# A minibinder against tautomerase, one side chain at a time

The starting design was a helical minibinder of 91 residues, modelled with helices 1 and 4 lying against its target, a tautomerase. All structures and binding effects described here were computed, not measured.

Target sequence: MPSLQLDLPLRMDLDTKRSLARQIGSVYAEVMEVRPEFITVSIHDLGPGGVWRCGPEDPEPAGLVMCDVRAGRPVATREILARRIVDVCVRICGLEERRLKVEFTQHSGDEMFHPQFGGFAPDWAPDAGQGAG

Starting binder: NRERLEKRLDRYQYILEIATVNFFRDAVIADKSLKDAQKEYEKLKGKLTYKEILEMVEKTAKREPDFLGPEVDQIKRIIAKIEELEKALAQ

Binder helix 1 ran from the target loop around Glu33, past Pro36, to the target helix carrying Ser19 and Arg22. Binder helix 4 met the target's Gln23, Ser26, Glu30 and Arg91. Each mutant was a single change to the binder, made on the best design so far and compared with it.

## Polar contacts with target Gln23 and Glu33

Glu71→Asp was predicted to be damaging. In helix 4, the glutamate had rested against target Gln23 and hydrogen-bonded to it. Aspartate is one methylene shorter and may have lacked the reach, but the mutant could not be placed reliably on the target, so its contacts were unknown.

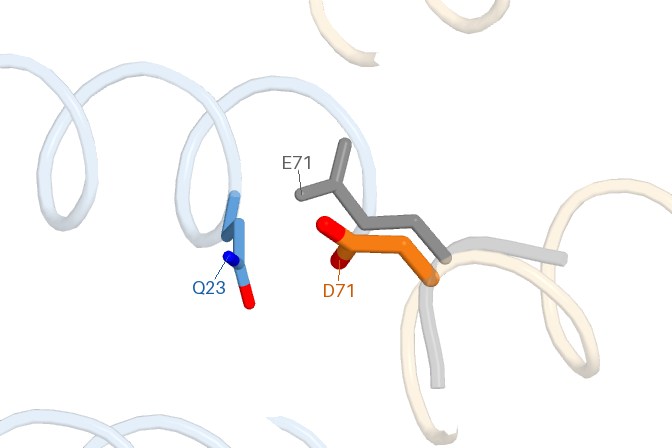
Glu71→Asp laid onto the earlier pose near target Gln23, with the old side chain gray, the new one orange and target residues blue. The close-ups each come from a single predicted structure, whose polar contacts are dashed; the description keeps to bonds found in a majority of the models.

Arg8→Asn, in helix 1, was predicted to diminish binding. The arginine had formed a salt bridge with target Glu33, which a short, neutral amide cannot do. Losing that pair was a plausible cause, though this complex was also too uncertain to interpret.

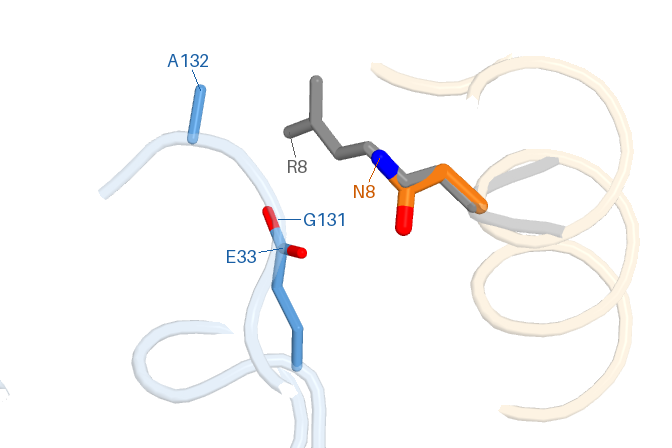
Arg8→Asn laid onto the earlier pose, with target Glu33, Gly131 and Ala132.

## Helix 1 along target Arg22 and Ser26

Arg25→Ala was superior by the score and was carried forward. Both side chains touched target Arg22, so alanine kept the contact while probably relieving repulsion between positive charges. Farther along the helix, binder Arg8 now also lay against target Glu33.

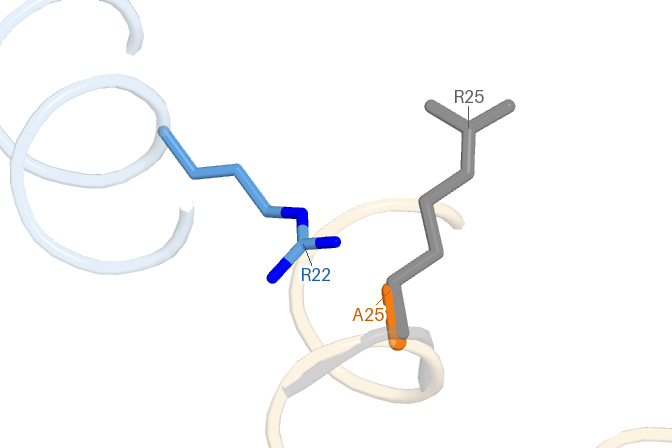
Arg25→Ala beside target Arg22.

Ile18→Tyr was predicted to boost binding, and it joined Ala25 in the best design so far. Isoleucine had reached only target Pro36, whereas the ring also covered Gly25 and Ser26. Glycine leaves a helix surface exposed, which may have suited a broad, flat side chain.

Nearby, binder Asn22 gained hydrogen bonds to target Ser26 and the backbone of target Arg22. In exchange, binder Gln74 gave up a hydrogen bond to Ser26, and binder Tyr14 stopped packing against target Glu37.

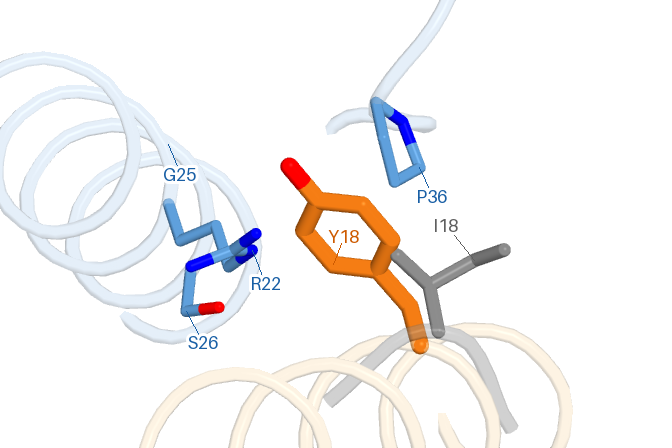
Ile18→Tyr with target Arg22, Gly25, Ser26 and Pro36.

## Helix 4 near target Arg91

Asp66→Asn was predicted to be tolerated, without a gain that would carry it forward. Either residue only grazed target Arg91, so the charge seemed to matter little. New contacts from binder Arg4 to target Asp127 and binder Tyr14 to target Glu37 brought no net benefit.

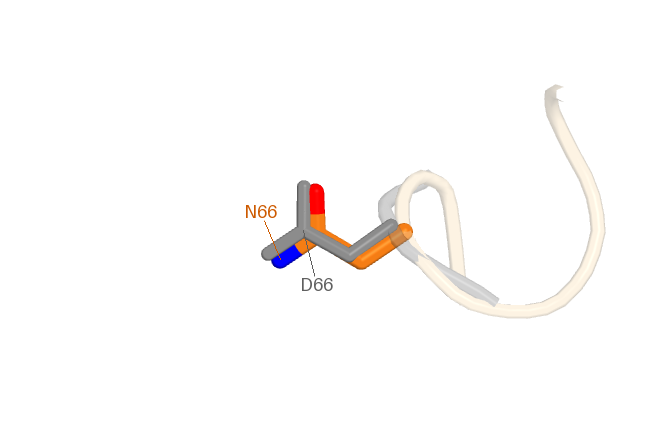
Asp66→Asn, with no target residue near enough to draw.

Pro70→Lys came out inferior by the score. Lysine leaned on target Arg91 just as proline had, so the contacts alone did not explain the result. Placing like charges together, or freeing a backbone that proline had restrained, could have been responsible.

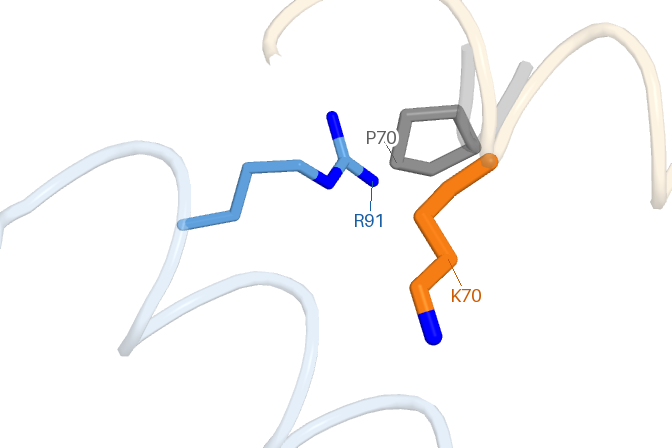
Pro70→Lys next to target Arg91.

Pro70→Asp was predicted to diminish binding. It did so despite keeping the contact with target Arg91 and adding a salt bridge to it. Elsewhere, binder Arg11 came close to the similarly charged target Arg35. A complementary charge was apparently no substitute for proline.

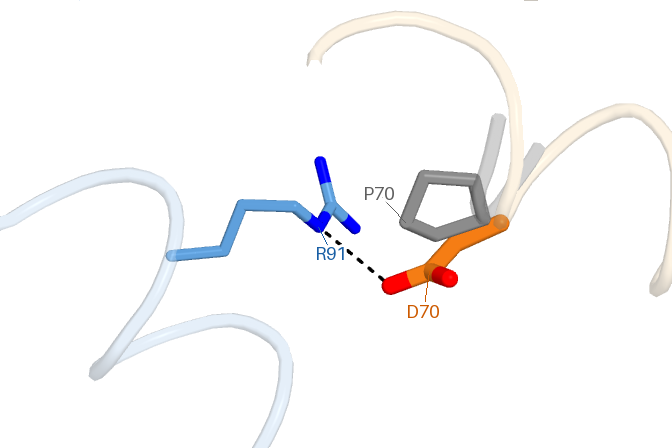
Pro70→Asp next to target Arg91.

Pro70→Ile was predicted to be severely damaging. Isoleucine touched target Asp87 as well as Arg91, and helix 1 picked up some packing, but binder Gln74 lost its hydrogen bond to target Glu30. With basic, acidic and hydrophobic replacements all behind, proline's compact shape or backbone restraint seemed to be what mattered, and it stayed.

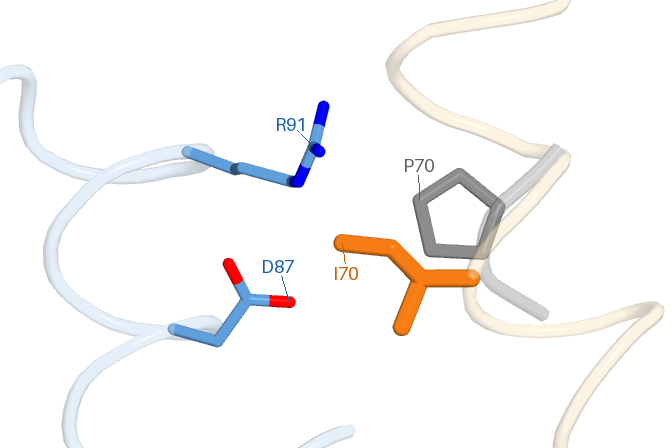
Pro70→Ile with target Asp87 and Arg91.

## The target-facing side of helix 1

Tyr12→Met was predicted to be advantageous and was kept alongside Ala25 and Tyr18. Tyrosine had lain against target Glu30 and Glu33, hydrogen-bonding to Glu33 and to the Glu30 backbone. Methionine retained only the packing against Glu33, while binder Arg11 ceased to pack there. These losses did not explain the improvement, though a flexible side chain may have fitted beside the loop more easily.

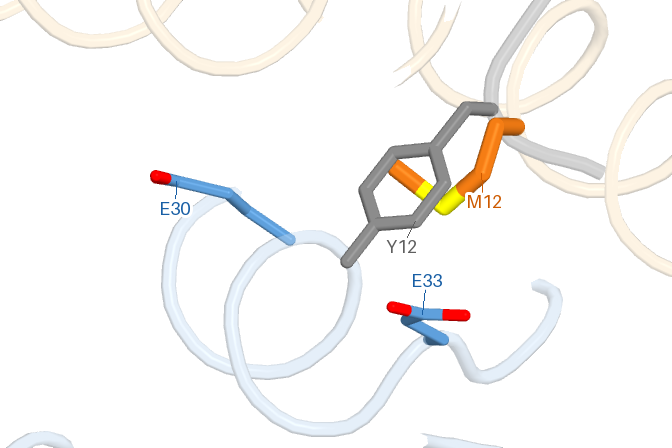
Tyr12→Met beside target Glu30 and Glu33.

With Tyr18→Leu, binding was predicted to diminish sharply. Like the original isoleucine, leucine reached target Pro36 but neither Gly25 nor Ser26. Binder Asn22 lost the hydrogen bonds that had arrived with tyrosine, and binder Gln74 regained its bond to target Ser26. This reversal suggested that the ring both covered the surface and supported the neighbouring polar contacts.

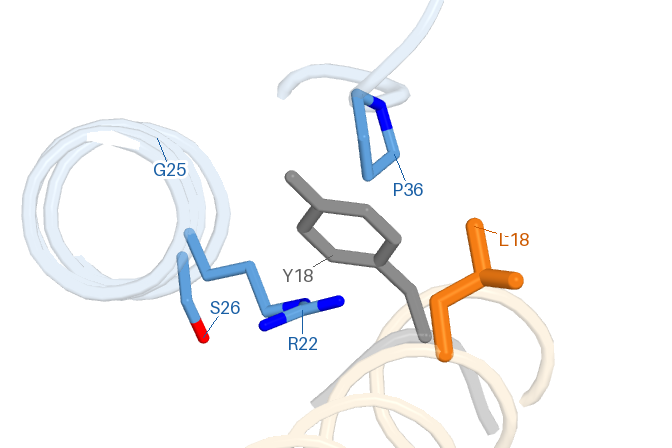
Tyr18→Leu with target Arg22, Gly25, Ser26 and Pro36.

The Asp26→Tyr mutant was inferior by the score. Aspartate had made a salt bridge with target Arg22 and hydrogen bonds to target Ser19 and Gln23. Tyrosine traded these for packing against target Gln23 and Ile92, and binder Glu71 no longer rested on Gln23. Gains elsewhere, including a salt bridge from Glu71 to target Arg91, apparently could not replace a small acid in this polar site.

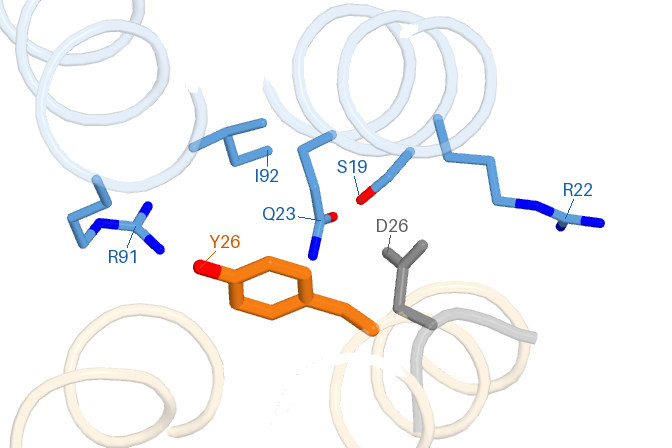
Asp26→Tyr among target Ser19, Arg22, Gln23, Arg91 and Ile92.

## From target Gln23 to the Glu33 loop

Glu71→His was predicted to be tolerated, leaving the best design so far as it was. Histidine reproduced both the packing and the hydrogen bond with target Gln23, suggesting that this position did not need a negative charge.

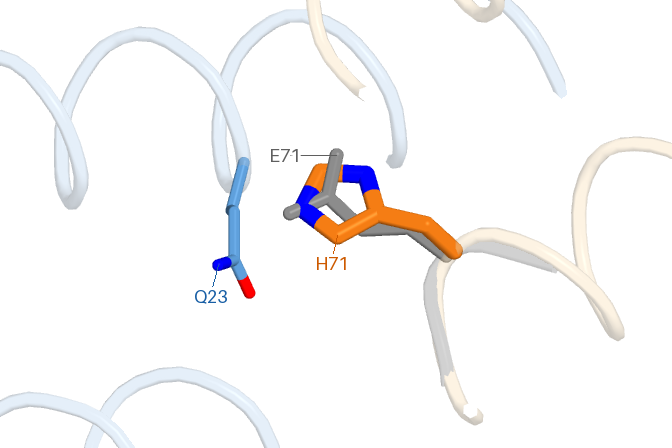
Glu71→His facing target Gln23.

Arg11→Trp was far inferior by the score. Arginine had hydrogen-bonded to the backbone of target Glu33 and lain along target Arg35. Tryptophan did neither and touched target Gly131 instead, while binder Tyr14 also lost contact with Arg35. The rigid indole probably could not deliver a hydrogen-bond donor to the loop as the long, flexible arginine had.

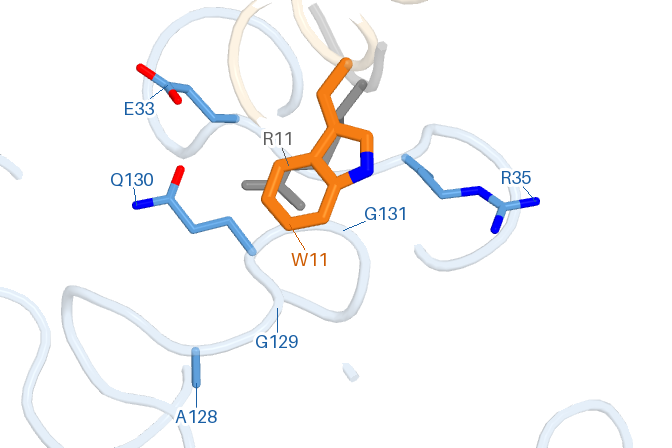
Arg11→Trp with target Glu33, Arg35 and the stretch from Ala128 to Gly131.

Ile15→Phe was predicted to be highly damaging. Isoleucine had sat against target Ala29 and Glu33, and phenylalanine extended this to Glu30 and Val34. However, binder Arg11 and Tyr14 both came off target Arg35, and binder Tyr18 came off target Gly25. The ring may have been too bulky, gaining its own contacts at its neighbours' expense.

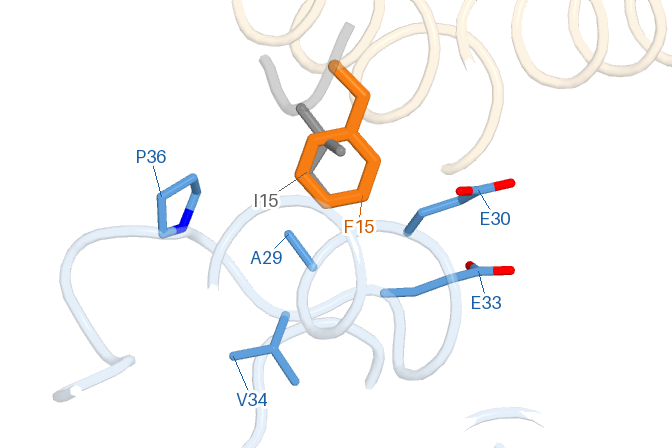
Ile15→Phe among target Ala29, Glu30, Glu33, Val34 and Pro36.

Glu71→Lys was predicted to diminish binding. Lysine still touched target Gln23 but made no hydrogen bond to it. Binder Tyr18 also lost target Gly25, and binder Asn22 lost its bond to target Ser26. The positive charge may have been unwelcome on a surface bearing target Arg22 and Arg91.

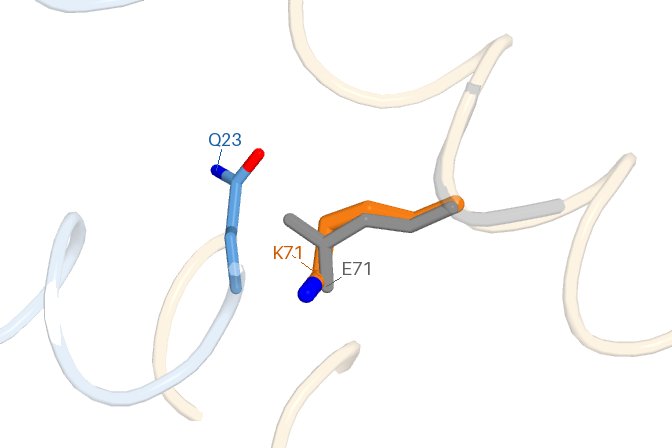
Glu71→Lys facing target Gln23.

## The rim and outlying positions

Asp10→Gln, in helix 1, was level by the score and was not retained. Neither side chain held a lasting contact with the target. Binder Tyr18 slipped off target Gly25 here too, so that loss alone seemed insufficient to hurt a design.

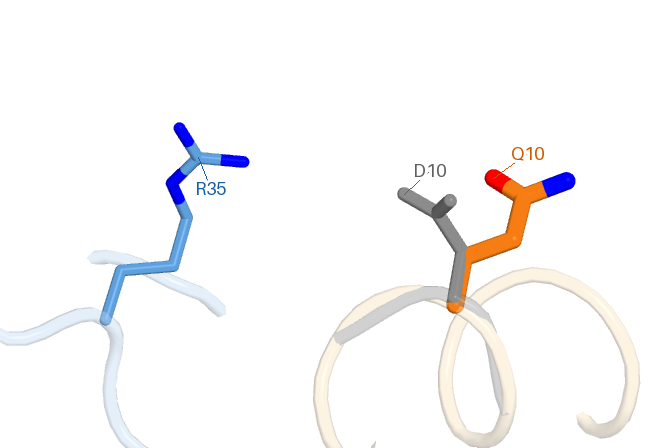
Asp10→Gln with target Arg35.

Arg4→Tyr was predicted to be tolerated, and arginine stayed. Near the start of helix 1, it had touched only target Asp127. Tyrosine added target Pro126 and Gly129, with a hydrogen bond to the Pro126 backbone. This region near the target's C terminus may be too mobile to reward extra contacts.

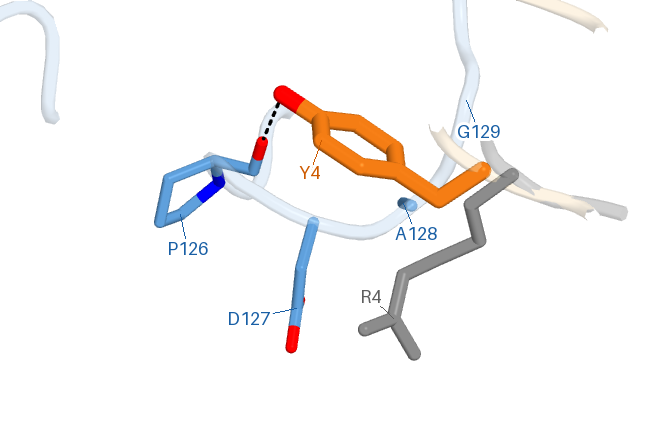
Arg4→Tyr beside target Pro126, Asp127, Ala128 and Gly129.

For Thr60→Ser, the prediction was neutral, and the change was not kept. This helix 3 position engaged the target with neither residue, so removing a methyl group presumably left the interface undisturbed.

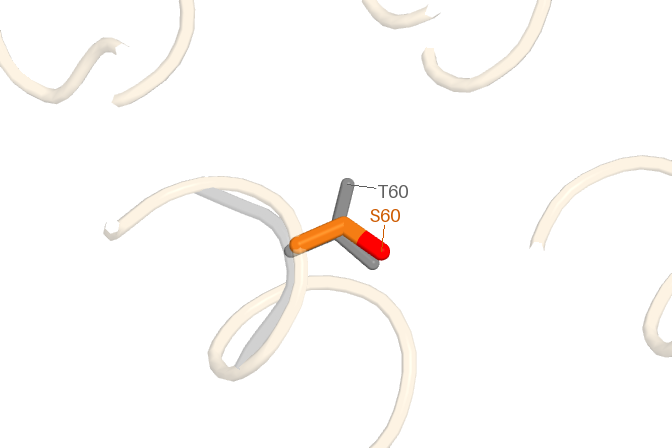
Thr60→Ser, with no target residue within drawing distance.

## Helix 4 opposite target Gln23

Glu71→Tyr was predicted to be tolerated but did not displace glutamate. The ring lay against target Gln23 without the former hydrogen bond, which therefore looked dispensable. Taken together, the mutants here suggested a need for enough bulk to reach Gln23, without a positive charge.

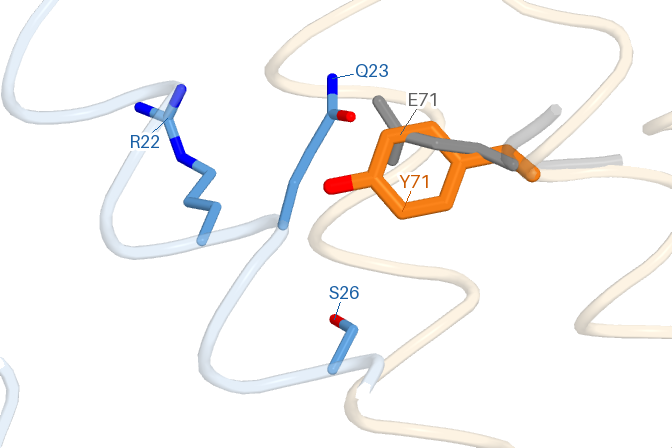
Glu71→Tyr with target Arg22, Gln23 and Ser26.

## The interface as a whole

The best design overall carried Tyr12→Met + Ile18→Tyr + Arg25→Ala. It was far superior to the start by the score, and its interface was predicted with confidence.

Final binder: NRERLEKRLDRMQYILEYATVNFFADAVIADKSLKDAQKEYEKLKGKLTYKEILEMVEKTAKREPDFLGPEVDQIKRIIAKIEELEKALAQ

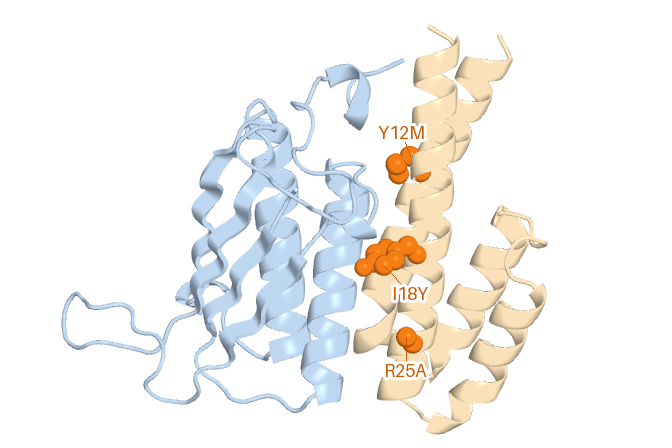
The final complex, with the target pale blue, the binder pale orange and the changed side chains Met12, Tyr18 and Ala25 as orange spheres.

In the middle of binder helix 1, the predictions favored tyrosine at position 18, spanning target Gly25, Ser26 and Pro36, with binder Asn22 hydrogen-bonding alongside. Around target Arg22, they preferred a small, neutral residue at binder position 25 and a short acid at 26. Toward the target's Glu33 loop, they favored binder arginines at 8 and 11, methionine over tyrosine at 12, and a compact hydrophobe such as isoleucine at 15.

On binder helix 4, they favored proline at 70 and accepted glutamate, histidine or tyrosine at 71. Binder Gln74, Arg77 and Ile78 met target Glu30 but were never varied, while the changes tried at binder positions 4, 10, 60 and 66 made little difference.

The binder changes to avoid, by these predictions, were large rings at 11, 15 or 26, a branched aliphatic residue at 18, replacement of Pro70, and aspartate or lysine at 71. Added contacts were a poor guide on their own, especially when they came at the cost of those a neighbour already made.